# A minibinder against an Enterobacteriaceae dehydrogenase

A phenylalanine on one of the target's β-strands is the landmark of this site, touched by two helices and a strand of the starting binder. The target is a dehydrogenase from Enterobacteriaceae, possibly a single domain of it, and the binder is a 90-residue minibinder. All structures and changes in binding here are computed, not measured.

Target sequence: MDIIFYHPTFDTQWWIEALRKAIPQARVRAWKSGDNDSADYALVWHPPVEMLAGRDLKAVFALGGRC

Starting binder: MKSKEDFEKEARKFKYKLAELLFKIFKEYAKKSPARLNIEVFTRSGKKETYSMEYDPKDSKSAERMRNLLKKALTKKGILMVIIELILLN

Predicted starting complex, target first:
């Protein structure tokens, strides 16, 4: 199970480590431009279109907030 | 080779674990302030389902409602997209 993560303001390393700890069956990576490798799920906020376009994602989880 | 049931079981297990993680993060984030949790679920059937609640850090029943709402929303069948928003009220 592959998860890609993108958030413009969240601490990426903290979220990657938190996701890996909570979901040990998942391979979690920070998405960056040019990454077209397979992924099952995306955890995102305001991602570039490139991240999602042409992908066969099973679901997208958007974490927004006026926190 | 995995069956459809095996894929759905693994997906549900992942979504439960994600819901638990988000609950712990949101509880910590809102520990000193009431908050509103809004969730929009978009399914493959084309339905949009909206869930909303106010979370009170001083009320343990409110914490249990937030945990259950996250689990309910994230484990819906046929999810394409879920939008989750936590808004501090103070």
């Amino acid at each position: 199970m592959d998860i890609i993560f993108y958030h413009p303001t969240f601490d990426t390393q903290w979220w990657i480590e938190a996701l890996r700890k909570a979901i040990p069956q998942a391979r979690v990576r920070a998405w960056k431009s040019g990454d077209n490798d397979s992924a099952d799920y995306a955890l995102v906020w305001h991602p570039p279109v490139e991240m999602l376009a042409g992908r066969d994602l099973k679901a997208v989880f958007a974490l927004g907030g006026r926190c | 080779m995995k069956s459809k049931e095996d894929f759905e079981k693994e997906a549900r297990k992942f979504k439960y674990k994600l819901a638990e993680l988000l609950f712990k993060i949101f509880k910590e984030y809102a520990k000193k302030s009431p908050a509103r949790l809004n969730i929009e679920v978009f399914t493959r059937s084309g339905k949009k389902e909206t869930y909303s609640m106010e979370y009170d850090p001083k009320d343990s029943k409110s914490a249990e409602r937030m945990r259950n709402l996250l689990k309910k929303a994230l484990t819906k069948k046929g999810i394409l997209m879920v939008i989750i928003e936590l808004i501090l009220l103070n």

The binder's first helix lies across a hydrophobic surface running from that phenylalanine, target Phe61, to target Trp14 and Trp15. Its third strand pairs with the backbone of target Val60, Ala62 and Gly64. Every replacement is in the binder, and each trial starts from the running best.

## The helix and strand around target Phe61

Trial 1 changes leucine 22 to tyrosine and valine 82 to tryptophan, and we'd expect binding to be much weaker than the starting design's. Tyr22 keeps leucine's contacts with target Trp15 and Leu63. Trp82 stays paired and against target Phe61 while adding Ala59, but binder Arg44 loses its hydrogen bond to the backbone of target Lys58. Crowding by either larger ring is plausible. Both replacements are dropped.

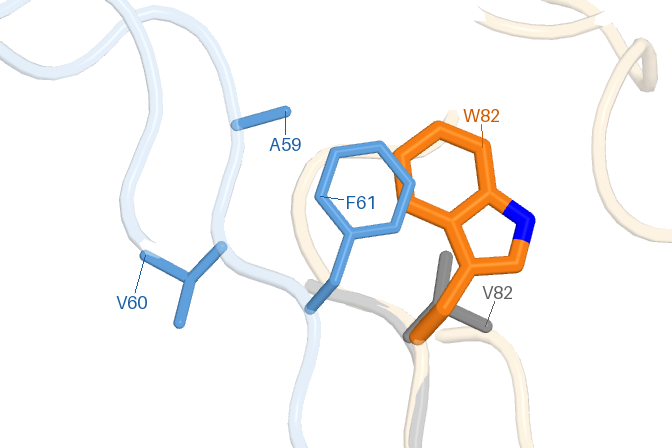
Valine 82 to tryptophan beside target Ala59, Val60 and Phe61, with the old side chain gray, the new one orange and target residues blue. Here and below, any dashes link polar atoms that lie close in one sampled model; the discussion ignores those that don't recur across predictions.

Trial 2 scores leucine 22 to isoleucine, phenylalanine 26 to tyrosine and glutamate 85 to valine. Predicted verdict: neutral. In the helix, Ile22 keeps target Leu63 but loses Trp15, while Tyr26 gains a hydrogen bond to the backbone of target Gly64. In the strand, Val85 trades a salt bridge with target Arg66 for contact with Trp45 and Gly64. These changes may offset one another, and the starting design stays.

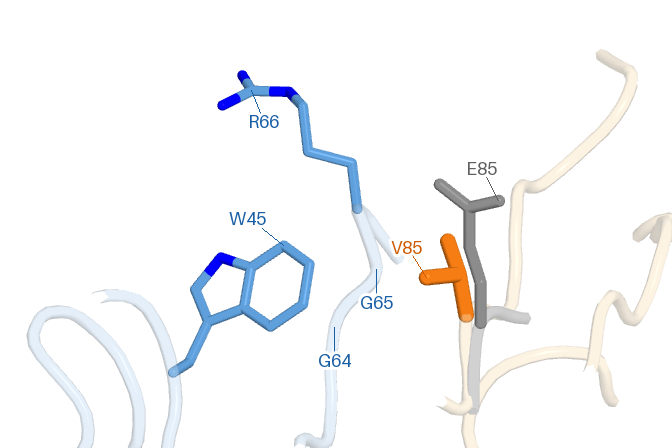
Glutamate 85 to valine, with target Trp45, Gly64, Gly65 and Arg66.

Here's my read on trial 3, phenylalanine 14 to leucine, arginine 44 to glutamine and isoleucine 83 to valine: probably no real difference in predicted affinity. Leu14 still sits among target Met1, Ile3, Ile23 and Tyr41, although both it and binder Leu74 lose target Phe61. Gln44 gives up the loop's bond to target Lys58, and Val83 keeps target Ala62. Smaller hydrophobic side chains seem adequate at 14 and 83, but nothing is kept.

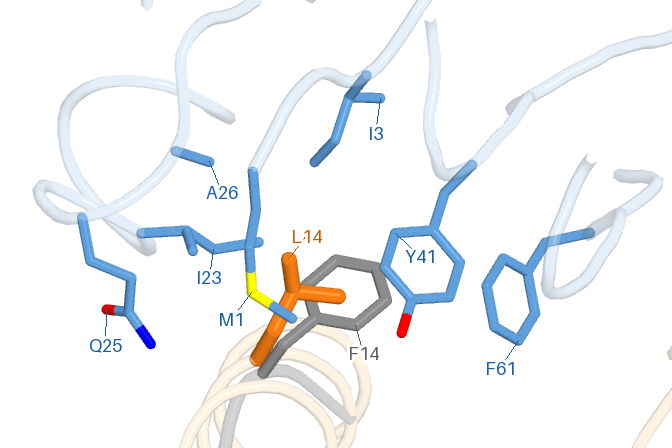
Phenylalanine 14 to leucine among target Met1, Ile3, Ile23, Tyr41 and Phe61.

For trial 4, tyrosine 29 to lysine with arginine 44 to glutamate, we'd expect binding on par with the running best's. Tyr29 has no stable partner in this model, and Lys29 only grazes target Arg66. Glu44 reverses the charge and loses the bond to target Lys58, which again looks dispensable. Neither is retained.

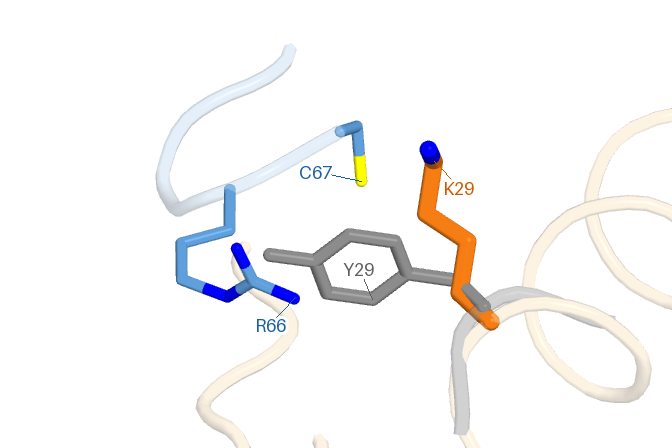
Tyrosine 29 to lysine near target Arg66 and Cys67.

## Along the binder's first helix

Trial 5 scores lysine 17 to glutamine and lysine 48 to arginine. Predicted verdict: gain. Gln17 preserves lysine's contact with target Ile23 and hydrogen bond to Gln25, and its amide adds a bond to the backbone of target Ala22. Position 48, on the second strand, has no lasting target contact with either side chain, so Gln17 is the likelier contributor, though it is not tested alone. Both enter the running best.

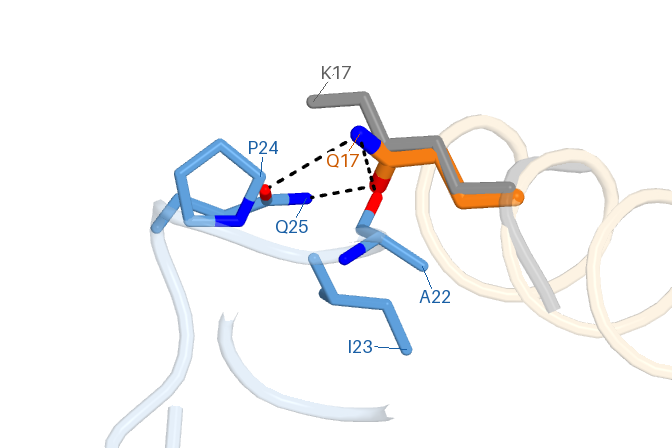
Lysine 17 to glutamine beside target Ala22, Ile23, Pro24 and Gln25.

My read on trial 6, leucine 18 to tyrosine and glutamate 85 to proline: probably little change in modelled affinity. Tyr18 reaches beyond target Phe61 to Leu19 and Leu43. Glu85, which in the running best now rests on target Gly64, gives way to a proline that only brushes Gly64 and Trp45. Binder Leu86 gains target Leu63, while binder Leu22 loses target Trp15. The rearranged packing brings no net advantage and is not adopted.

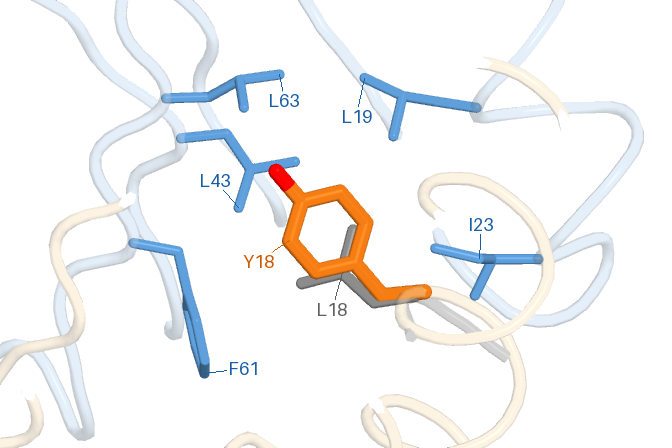
Leucine 18 to tyrosine among target Leu19, Ile23, Leu43, Phe61 and Leu63.

With glutamate 10 to glutamine and isoleucine 25 to leucine, in trial 7, we'd expect far weaker binding than the running best's. Position 10 remains marginal, skimming target Met1 and now Gln25. Leu25 meets target Trp14 and Trp15 as isoleucine does, but binder Leu21 loses target Ala18. These small shifts don't explain so large a loss; altered branching at 25 or the missing charge at 10 could matter. Both are discarded.

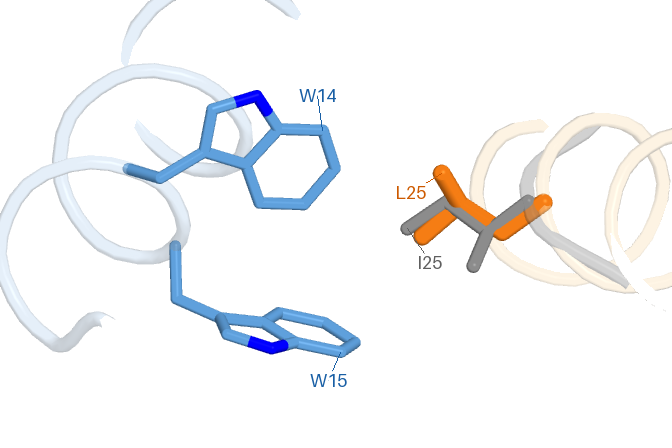
Isoleucine 25 to leucine against target Trp14 and Trp15.

## The paired strand and the target's terminal loop

Trial 8 scores tyrosine 29 to phenylalanine, glutamate 85 to alanine and leucine 86 to valine. Computed verdict: neutral. In the running best, Tyr29 now bonds to the backbone of target Arg66 and leans on Cys67; lacking the hydroxyl, Phe29 merely grazes Arg66. Ala85 hardly reaches target Gly64, and Val86 keeps backbone pairing with Gly64 but loses it with Arg66. This end seems forgiving, and the running best stands.

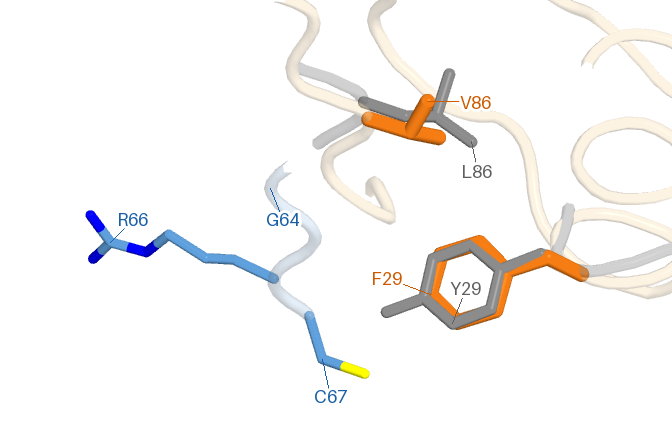
Leucine 86 to valine and tyrosine 29 to phenylalanine, with target Gly64, Arg66 and Cys67.

Here's my read on trial 9, lysine 9 to glutamate, tyrosine 29 to leucine and leucine 80 to lysine: probably a loss in predicted affinity. Position 9 has no settled target contact either way, and Lys80 keeps the backbone bond to target Val60. Leu29 loses target Arg66 and Cys67, but trial 8 gives up most of that without penalty. A positive charge near target Lys58 could count against Lys80, though the contacts leave the cause open. None is kept.

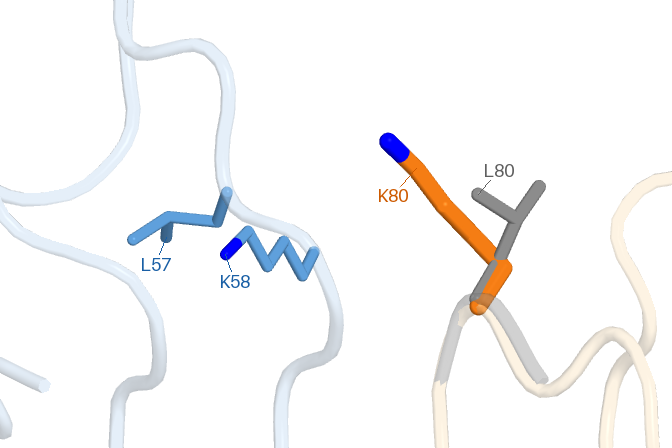
Leucine 80 to lysine near target Leu57 and Lys58.

For trial 10, tyrosine 29 to alanine, valine 82 to alanine and glutamate 85 to asparagine, we'd expect stronger binding than the running best's. Ala29 retains only a faint touch on target Arg66. Ala82 preserves both the strand pairing and the contact with target Phe61, although binder Lys15 loses that ring. Asn85 stays on target Gly64 and adds a hydrogen bond to the Gly65 backbone. That bond or an easier fit at 82 may help, but the effects are not separated. All three carry forward.

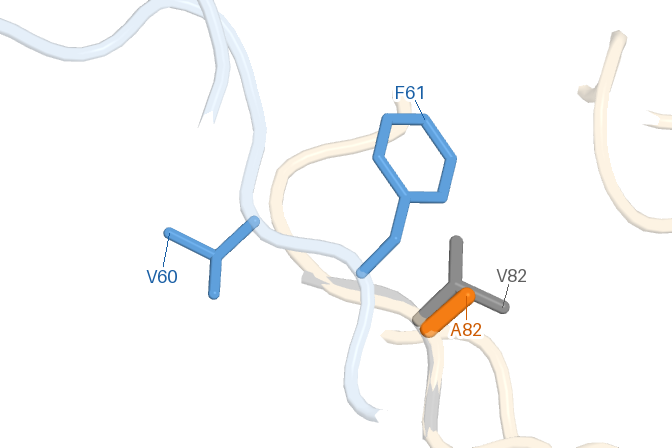
Valine 82 to alanine beside target Val60 and Phe61.

## The face against the target's helix

Trial 11 scores leucine 21 to proline, arginine 44 to lysine and alanine 82 to valine. Predicted verdict: a large loss. Leu21 spans target Ala18, Leu19 and Ala22, whereas Pro21 reaches only Ala22. Lys44 loses the bond to target Lys58, Val82 makes the same contacts as alanine, and binder Leu88 picks up target Cys67. Proline is the main suspect, since it sheds packing and lacks the backbone NH a helix uses. The variant is set aside.

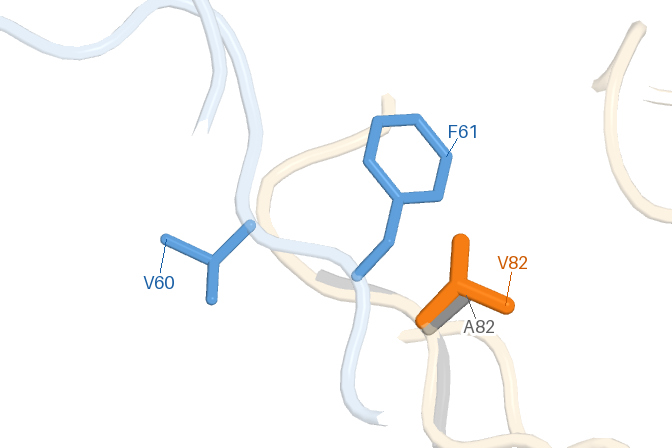
Alanine 82 to valine beside target Val60 and Phe61.

My read on trial 12, isoleucine 25 to valine and leucine 86 to phenylalanine: probably no real difference in computed affinity. Val25 holds target Trp14 and Trp15, and position 86 goes from glancing contacts to a backbone bond with target Arg66. Binder Lys15, Phe26 and Ala29 gain target Phe61, Leu63 and Cys67, respectively. Valine shares isoleucine's β-branching, which may be why this variant fares better than the one with Leu25. Neither replacement is adopted.

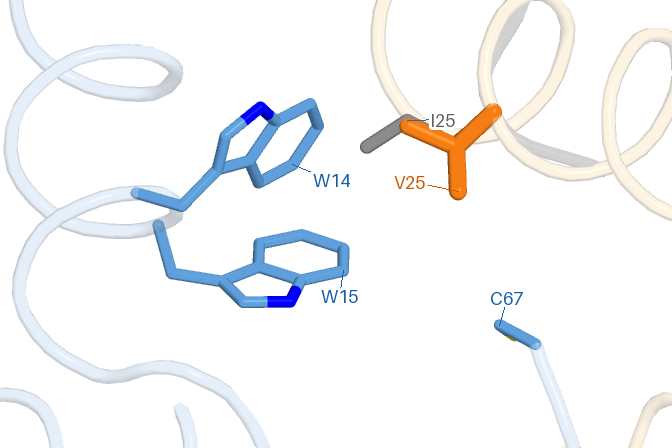
Isoleucine 25 to valine, with target Trp14, Trp15 and Cys67.

Trial 13 changes glutamate 10 to tryptophan, leucine 21 to phenylalanine and leucine 80 to tyrosine, and we'd expect much weaker binding than the running best's. Trp10 stays peripheral, and Tyr80 keeps the backbone bond to target Val60. Phe21 adds target Trp15 to leucine's contacts, while binder Leu22 and Ile25 both lose it. The ring may displace its neighbors, although positions 10 and 80 also feature in earlier losses. All three are dropped.

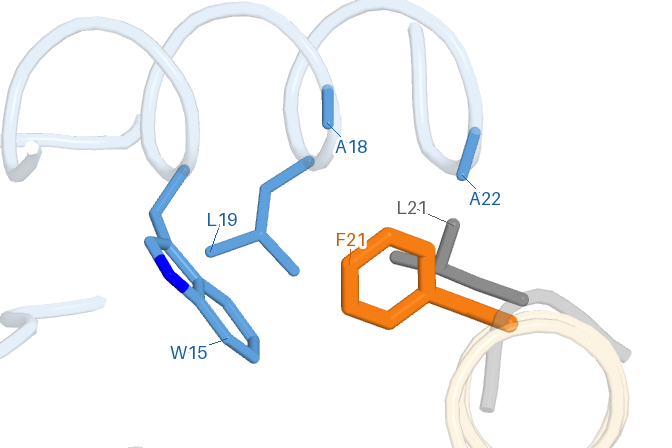
Leucine 21 to phenylalanine against target Trp15, Ala18, Leu19 and Ala22.

## The outer surface and the ends of the strand

Trial 14 scores lysine 9 to arginine and tyrosine 16 to serine. Predicted verdict: neutral. Both positions lie on the first helix, and neither engages the target consistently before or after, which fits the outcome. The running best is unchanged.

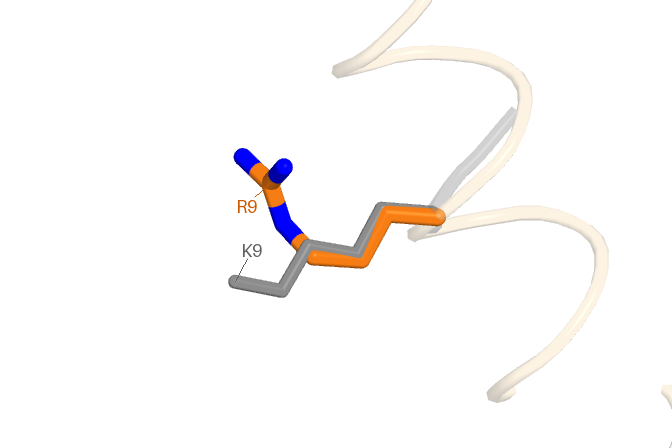
Lysine 9 to arginine, with no target residue close enough to be drawn.

Here's my read on trial 15, phenylalanine 7 to glutamate and isoleucine 79 to leucine: probably a gain in predicted affinity. In the loop before the third strand, Ile79 only skims target Lys58, Ala59 and Phe61, whereas Leu79 settles against Phe61. Binder Lys15 also regains that ring. Position 7, in the first helix, has no stable target contact in either form, so fuller packing around Phe61 is the likelier explanation, though not an isolated one. Both are kept.

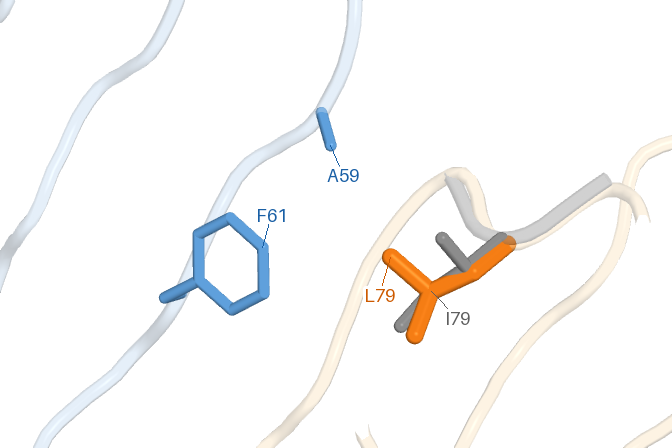
Isoleucine 79 to leucine beside target Ala59 and Phe61.

For trial 16, asparagine 85 to histidine with leucine 86 to phenylalanine, we'd expect binding to match the running best's. His85 keeps target Gly64 and exchanges the Gly65 hydrogen bond for contact with target Trp45. The backbone bond at 86 moves from target Arg66 to Gly64. These look like even trades, and neither is carried forward.

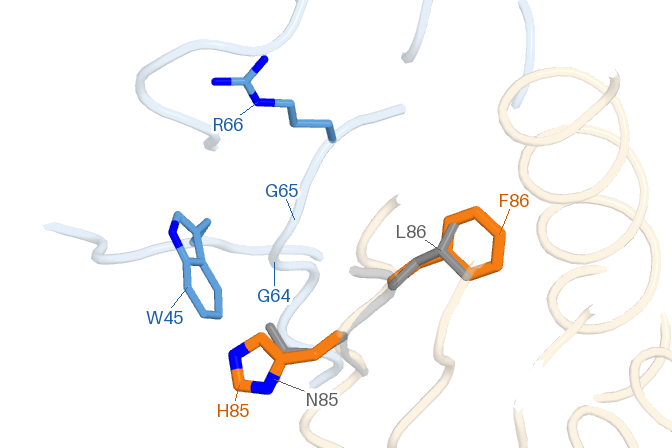
Asparagine 85 to histidine and leucine 86 to phenylalanine, with target Trp45, Gly64, Gly65 and Arg66.

## The whole interface

The overall best is the design from trial 15, predicted to bind far better than the start. It carries the new residues Glu7, Gln17, Ala29, Arg48, Leu79, Ala82 and Asn85.

Final binder: MKSKEDEEKEARKFKYQLAELLFKIFKEAAKKSPARLNIEVFTRSGKRETYSMEYDPKDSKSAERMRNLLKKALTKKGLLMAIINLILLN

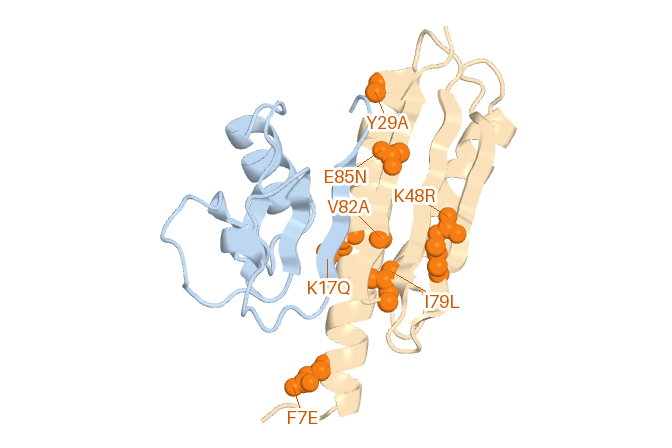
The final complex, with the target pale blue, the binder pale orange and side chains that differ from the start as orange spheres.

The predictions favor enclosing target Phe61 with nonpolar groups, here from binder Phe14, Lys15, Leu18, Leu74, Leu79 and Ala82. Alongside, binder positions 80, 82, 84 and 86 pair through the backbone with target Val60, Ala62, Gly64 and Arg66, while hydrophobic Met81 and Ile83 of the binder cover Val60 and Ala62.

Against the target's helix, they favor medium aliphatic side chains: leucine at binder position 21, leucine or isoleucine at 22, and isoleucine or valine at 25. Amides suit the margins, with binder Gln17 bonding to target Ala22 and Gln25, and binder Asn85 to target Gly65. Binder positions 29, 44 and 85 nevertheless accept varied chemistry.

The predictions argue against proline or phenylalanine at binder position 21, tyrosine at 22, leucine at 25 and tryptophan at 82, and they suggest care in replacing binder Glu10 or Leu80. Each of these warnings comes from replacements made in combination, so none is established alone.